Mutational analysis of a minibinder against Streptomyces single-stranded DNA-binding protein

The starting design is an 89-residue minibinder that sits against the β-strands of its target, the single-stranded DNA-binding protein from Streptomyces. A short strand near its N terminus pairs with a target strand, and its first two helices rest on the neighbouring surface. All structures and effects on binding are computed rather than measured, each outcome reflecting how a structure prediction model judges the interface.

Target sequence: MVGETVVTVVGNLTDDPEIRTTPSGDAVTHFTVASTPRTFDRQSNEWRDADTLFLRCSAWRQTAEHVARSLARGTRVIVQGRLHQRTYENKEGEKRTVIELEALEVGPSLRYADAAVGRISHSGAPGGTLFDTASSTPDETRGDLDGEKSAPRSPTHPF

Starting design: QPIEFDHDGKADLEPQIRKMIRHMAHIVRQNQITDPEQLFAMIRLLIKAMAPHLKKNPKKARMALKGLGEFVAEELKDRYRREMGALLQ

Binder F5 and H7 form backbone hydrogen bonds with target T97 and K95, respectively. Helix 1 lays H23, H26, I27 and N31 across a surface extending from target L53 to V7 and T8. Helix 2 brings M42, L45, L46 and A49 to the region around target L83, Q85 and I99. Each design below mutates the reference, meaning the best binder so far, and its mutations are carried forward only if it becomes the new reference.

1. M42L shortens a helix 2 residue that lies against target T5 and L83. The design is about as likely to bind as the reference, by the model. L42 keeps the contact with T5 and loses L83, while binder K10 gains a salt bridge to target E94. Methionine's longer reach appears dispensable.

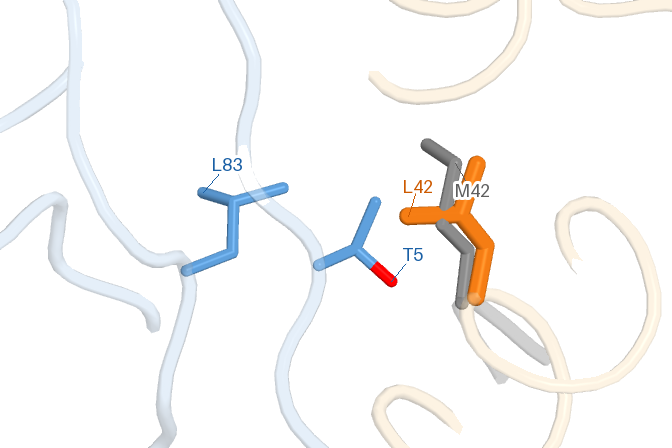
M42L beside target T5 and L83, with the old side chain in gray, the new one in orange and target residues in blue. Each close-up shows one of several predicted models, with close polar atoms joined by dashes; the description keeps to bonds found in a majority of the models.

2. F5I, H26M, N31Q and M42K are combined. In the reference, F5 pairs with target T97, H26 and N31 hydrogen-bond to target S35 and T8, and M42 touches target T5 and L83. The design is a far poorer predicted binder. It cannot be placed reliably on the target. Losing the S35 bond or bringing a charge near L83 could contribute, but the mutations are not separated.

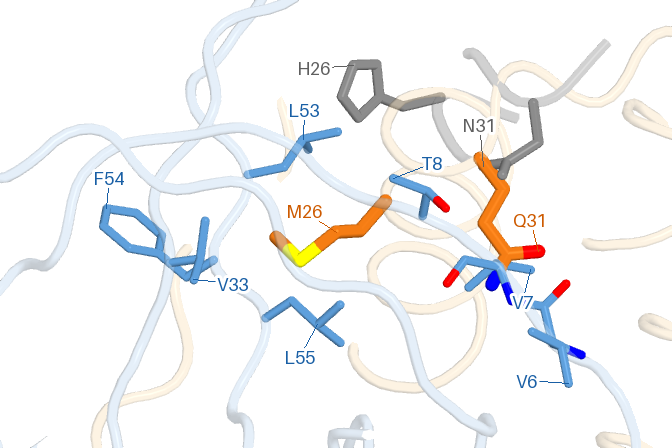
N31Q and H26M overlaid on the reference pose, with target V6, V7, T8, V33 and L53 to L55.

3. F5D, D6R, I27F and M42I alter residues that contact target T97, R96, V7 and the T5/L83 pair, respectively. This combination underperforms severely in silico, and its position is uncertain. Arginine beside target R96 may be repelled and phenylalanine may crowd V7, although neither can be singled out.

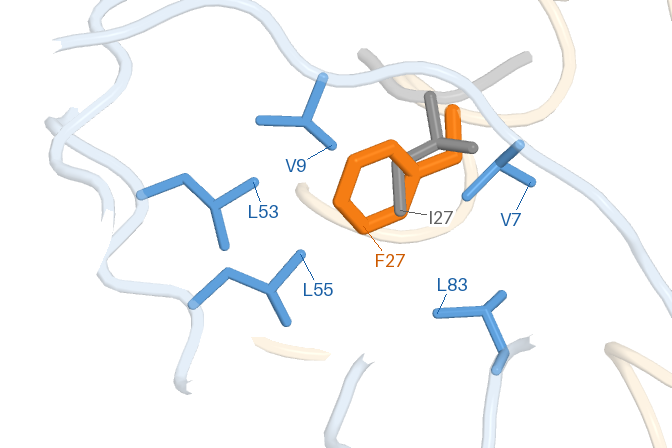
I27F with target V7, V9, L53, L55 and L83.

4. R44G removes a helix 2 side chain that has no persistent contact with the target. Predicted binding is essentially unchanged. Glycine makes no lasting contact either, and the helix seems to tolerate its added flexibility.

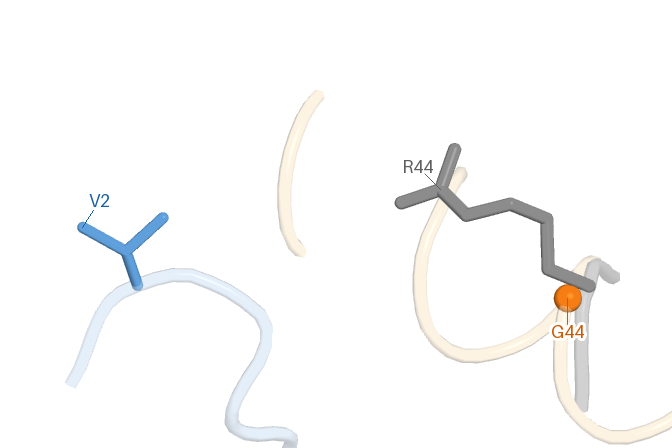
R44G with target V2.

5. N31L replaces a helix 1 asparagine that rests on target V7 and T8 and hydrogen-bonds to the T8 backbone. By the model, the design is much less likely to bind, and no dependable placement emerges. Leucine is similar in size but has no polar side-chain group, which suggests that the hydrogen bond is an important anchor.

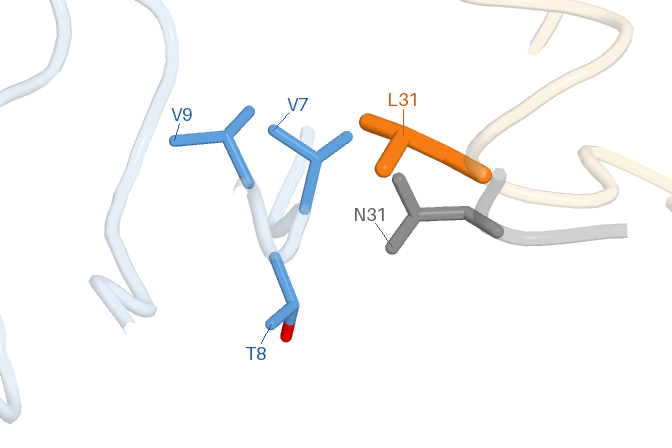
N31L overlaid on the reference pose, with target V7, T8 and V9.

6. I27K, Q38M, R44A and K48T are made together. I27 sits against target V7, Q38 grazes target T5 and V6, K48 grazes target Q85, and R44 has no regular partner. The result is a far poorer predicted binder, with no well-defined pose. A lysine in the nonpolar patch around V7 is a plausible cause, though it is not tested alone.

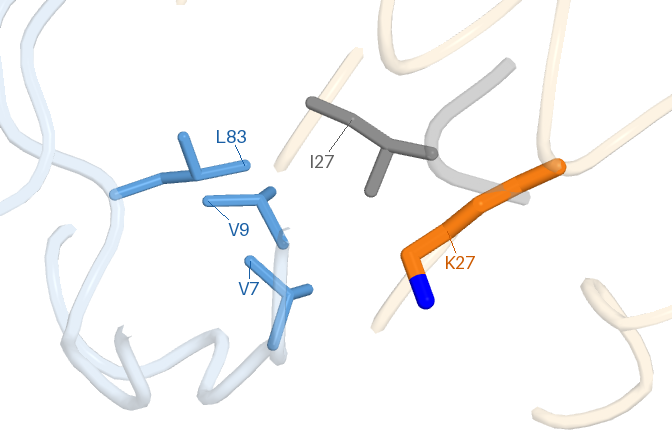
I27K overlaid on the reference pose, with target V7, V9 and L83.

7. I27S, L45S, K48N and A49N put small polar residues on both helices. I27 contacts target V7, L45 spans target L83 to Q85 and I99, K48 brushes Q85, and A49 meets Q85 and I99. The design underperforms by a wide margin in silico. Its binding mode is unresolved, and the combined loss of hydrophobic surface may be responsible.

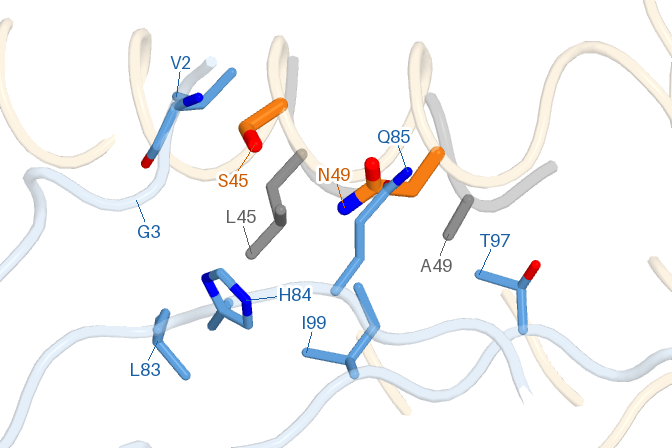
L45S and A49N overlaid on the reference pose, with target residues including L83, H84, Q85 and I99.

8. A49N alone enlarges a residue that touches target I99 and hydrogen-bonds through its backbone to target Q85. The design is a poorer predicted binder. N49 contacts target Q85, T97 and I99, but the hydrogen bond is gone. A larger side chain probably disturbs the close approach that alanine allows.

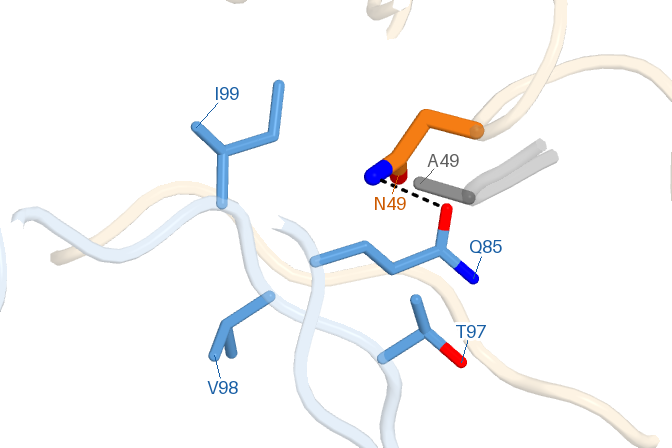
A49N with target Q85, T97, V98 and I99.

9. I27L moves the branch point of the side chain lying on target V7. In silico, the design performs on a par with the reference. L27 touches target L83 instead, while binder M42 loses its own contact there. The patch apparently accepts either aliphatic shape.

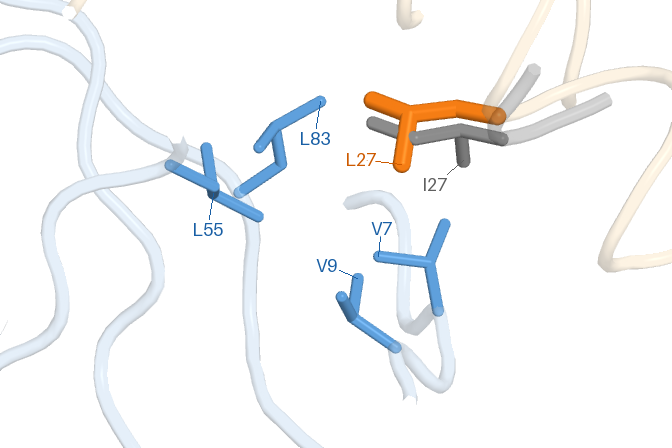
I27L with target V7, V9, L55 and L83.

10. R44P changes the helix 2 arginine that lacks a steady target partner. The design is less likely to bind, by the model, and its placement is unreliable. Since glycine is tolerated here, loss of the arginine is an unlikely cause. Proline has no backbone amide hydrogen and probably distorts the helix just before binder L45.

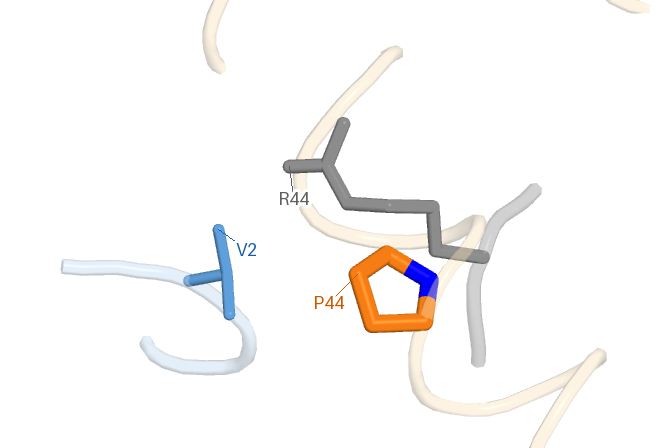
R44P with target V2.

11. L45Y introduces an aromatic ring where leucine fits against target L83, H84, Q85 and I99. The design underperforms in silico. No trustworthy pose is available to show why, but tyrosine may be too long or too polar at its tip for this site.

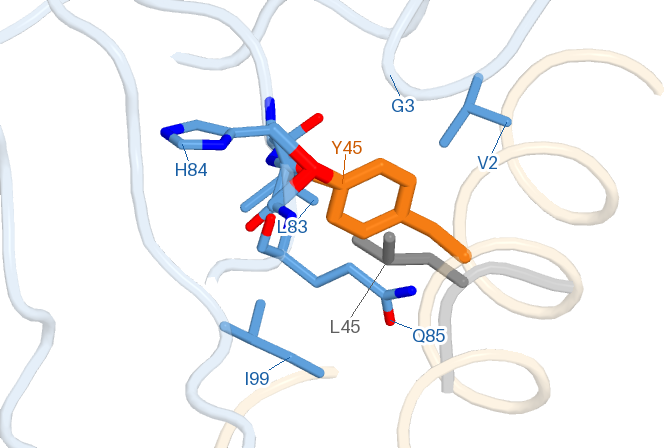
L45Y with target V2, G3, L83, H84, Q85 and I99.

12. H23F exchanges the ring of a helix 1 residue lying over target L53, F54 and L55. The design is a better predicted binder and becomes the reference. F23 contacts target L53, L83 and I99, and binder I3 gains a backbone hydrogen bond with target F54. A nonpolar ring likely suits this aliphatic cluster better than the polar imidazole does.

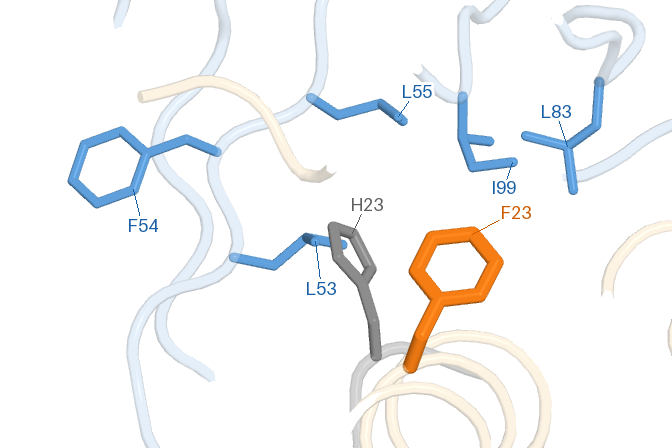
H23F with target L53, F54, L55, L83 and I99.

13. E4V, F5M, D6W and A49H are combined. In the reference, E4 and D6 form salt bridges with target R96, E4 also hydrogen-bonds to target Y88, and the backbones of F5 and A49 bond to target T97 and Q85. By the model, the design is far less likely to bind. V4 and M5 only skim the target, W6 takes over the pairing with T97, and H49 lies on target T97 to I99. Lost salt bridges and shifted strand pairing are likely contributors, with no single mutation isolated.

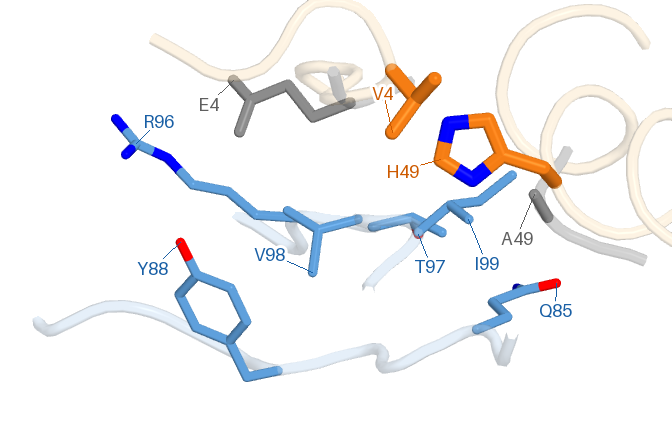
E4V and A49H with target Q85, Y88 and R96 to I99.

14. L76D places a charge in helix 4, at a position with no sustained target contact. The design outperforms the reference in silico and replaces it. D76 also stays off the interface. Elsewhere, binder Q38 gains a hydrogen bond to the backbone of target V6 and binder L46 meets target I99, while some N-terminal contacts lapse. These changes do not clearly explain the result.

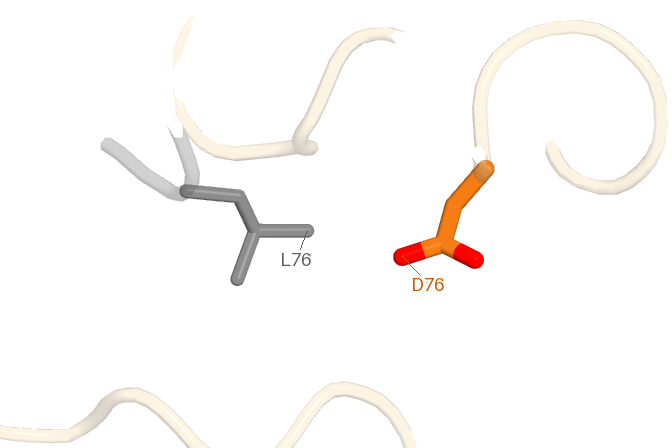
L76D with the earlier binder overlaid on the new pose and no target residue close enough to draw.

15. L39I swaps isomers at a helix 2 position that does not consistently touch the target. The design is an equivalent predicted binder. I39 likewise has no steady partner, and new contacts from binder H7 and D8 to target T87 and K95 bring no evident advantage.

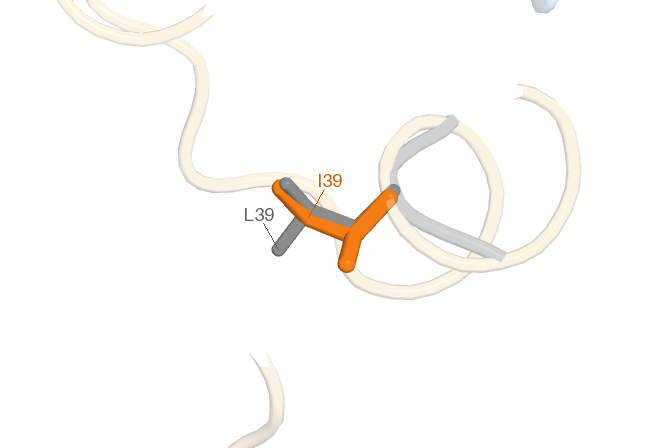
L39I, with no target residue close enough to draw.

16. I3L, F5I, H7L and N31Q are introduced together. I3 pairs with the backbone of target F54 and I99, F5 pairs with target T97 and leans on I99, H7 bonds to target K95 and T97, and N31 bonds to target T8. The design is a poorer predicted binder. Q31 preserves the T8 bond, and backbone pairing with K95, T97 and I99 survives. However, L3 loses target L53 and F54, I5 no longer leans on I99, and L7 lacks the hydrogen bond to T97. Any cost of these losses cannot be divided among the mutations.

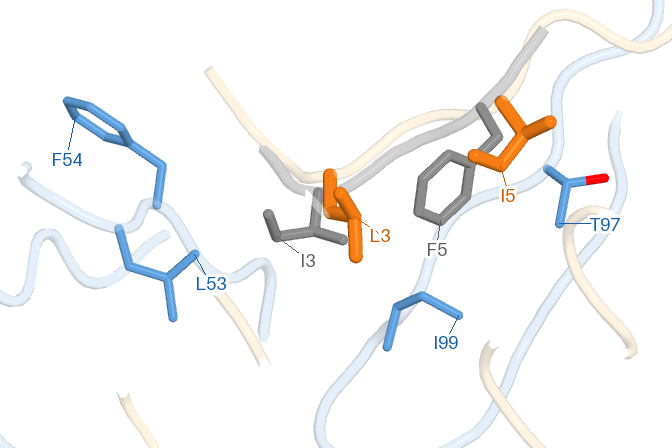
I3L and F5I with target L53, F54, T97 and I99.

17. H26V replaces a helix 1 histidine that hydrogen-bonds to target S35 and rests on target P37 and L53. The design underperforms in silico. V26 still touches P37 and L53 but cannot bond to S35, and binder F5 loses contact with target I99. Nonpolar packing alone seems not to replace the histidine's polar interaction.

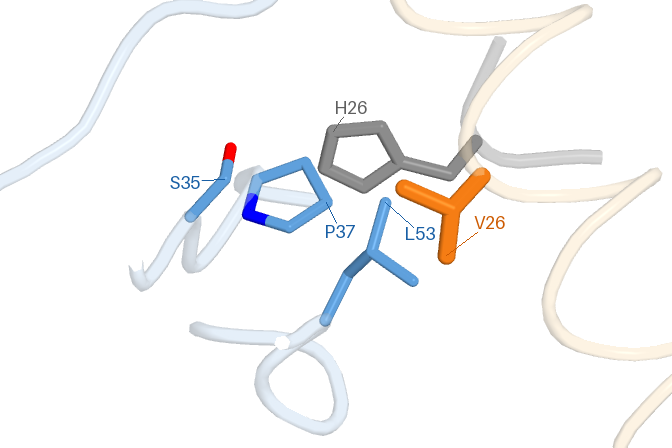
H26V with target S35, P37 and L53.

18. I3L, D8S, M42L and H53S are combined. I3 contacts target L53, F54 and I99, D8 grazes target E94 and K95, M42 grazes target T5, V7 and L83, and binder H53 has no steady partner. The design is more likely to bind, by the model, and becomes the reference. L3 keeps its backbone bonds to F54 and I99, S8 lies against E94, and L42 against T5. Binder R22 now touches target D51, while binder L45 and L46 lose I99. Removing a negative charge near E94 may help, but the gain belongs to the set as a whole.

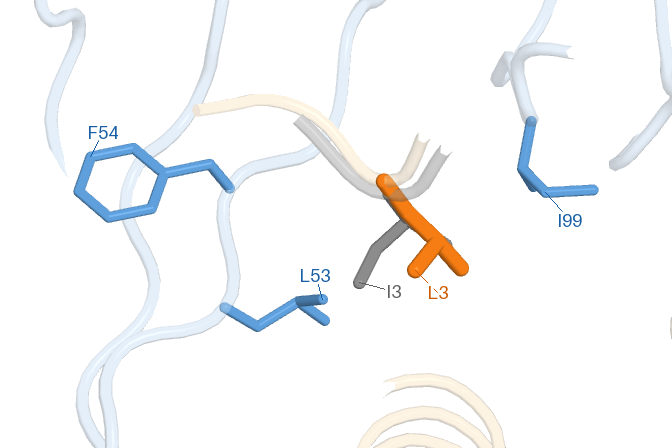
I3L with target L53, F54 and I99.

Design 18 is the best overall and a far better predicted binder than the starting design, with a confidently modelled interface. It carries I3L, D8S, H23F, M42L, H53S and L76D.

Final design: QPLEFDHSGKADLEPQIRKMIRFMAHIVRQNQITDPEQLFALIRLLIKAMAPSLKKNPKKARMALKGLGEFVAEEDKDRYRREMGALLQ

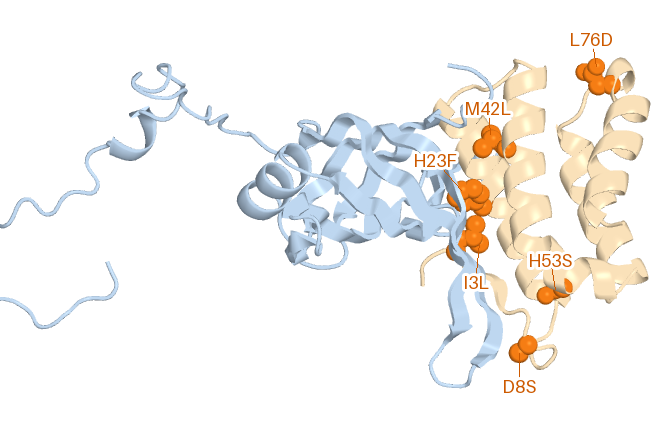
The final complex, with the target in pale blue, the binder in pale orange and side chains that differ from the start as orange spheres.

The predictions favor a binder that joins strand pairing to hydrophobic helix packing. Binder positions 3, 5 and 7 pair with the backbone of target F54, I99, T97 and K95. Acidic residues at binder 4 and 6 complement target R96, while binder F5 covers target I99 and binder H7 hydrogen-bonds to target T97. A neutral residue at position 8 may suit the nearby target E94, though that is not tested alone.

On the binder's helices, the predictions favor phenylalanine at 23 against target L53 and L83, isoleucine or leucine at 27, methionine or leucine at 42, leucine at 45 and a small alanine at 49. This packing is flanked by hydrogen-bonding side chains, histidine at 26 for target S35 and asparagine at 31 for the backbone of target T8.

The changes to avoid, by the model, are aliphatic replacements at 26 and 31, larger residues at 45 and 49, and proline within helix 2. Charged or polar residues at 27, lysine at 42 and extensive changes to the N-terminal strand are also disfavored, although that evidence comes only from combined mutations.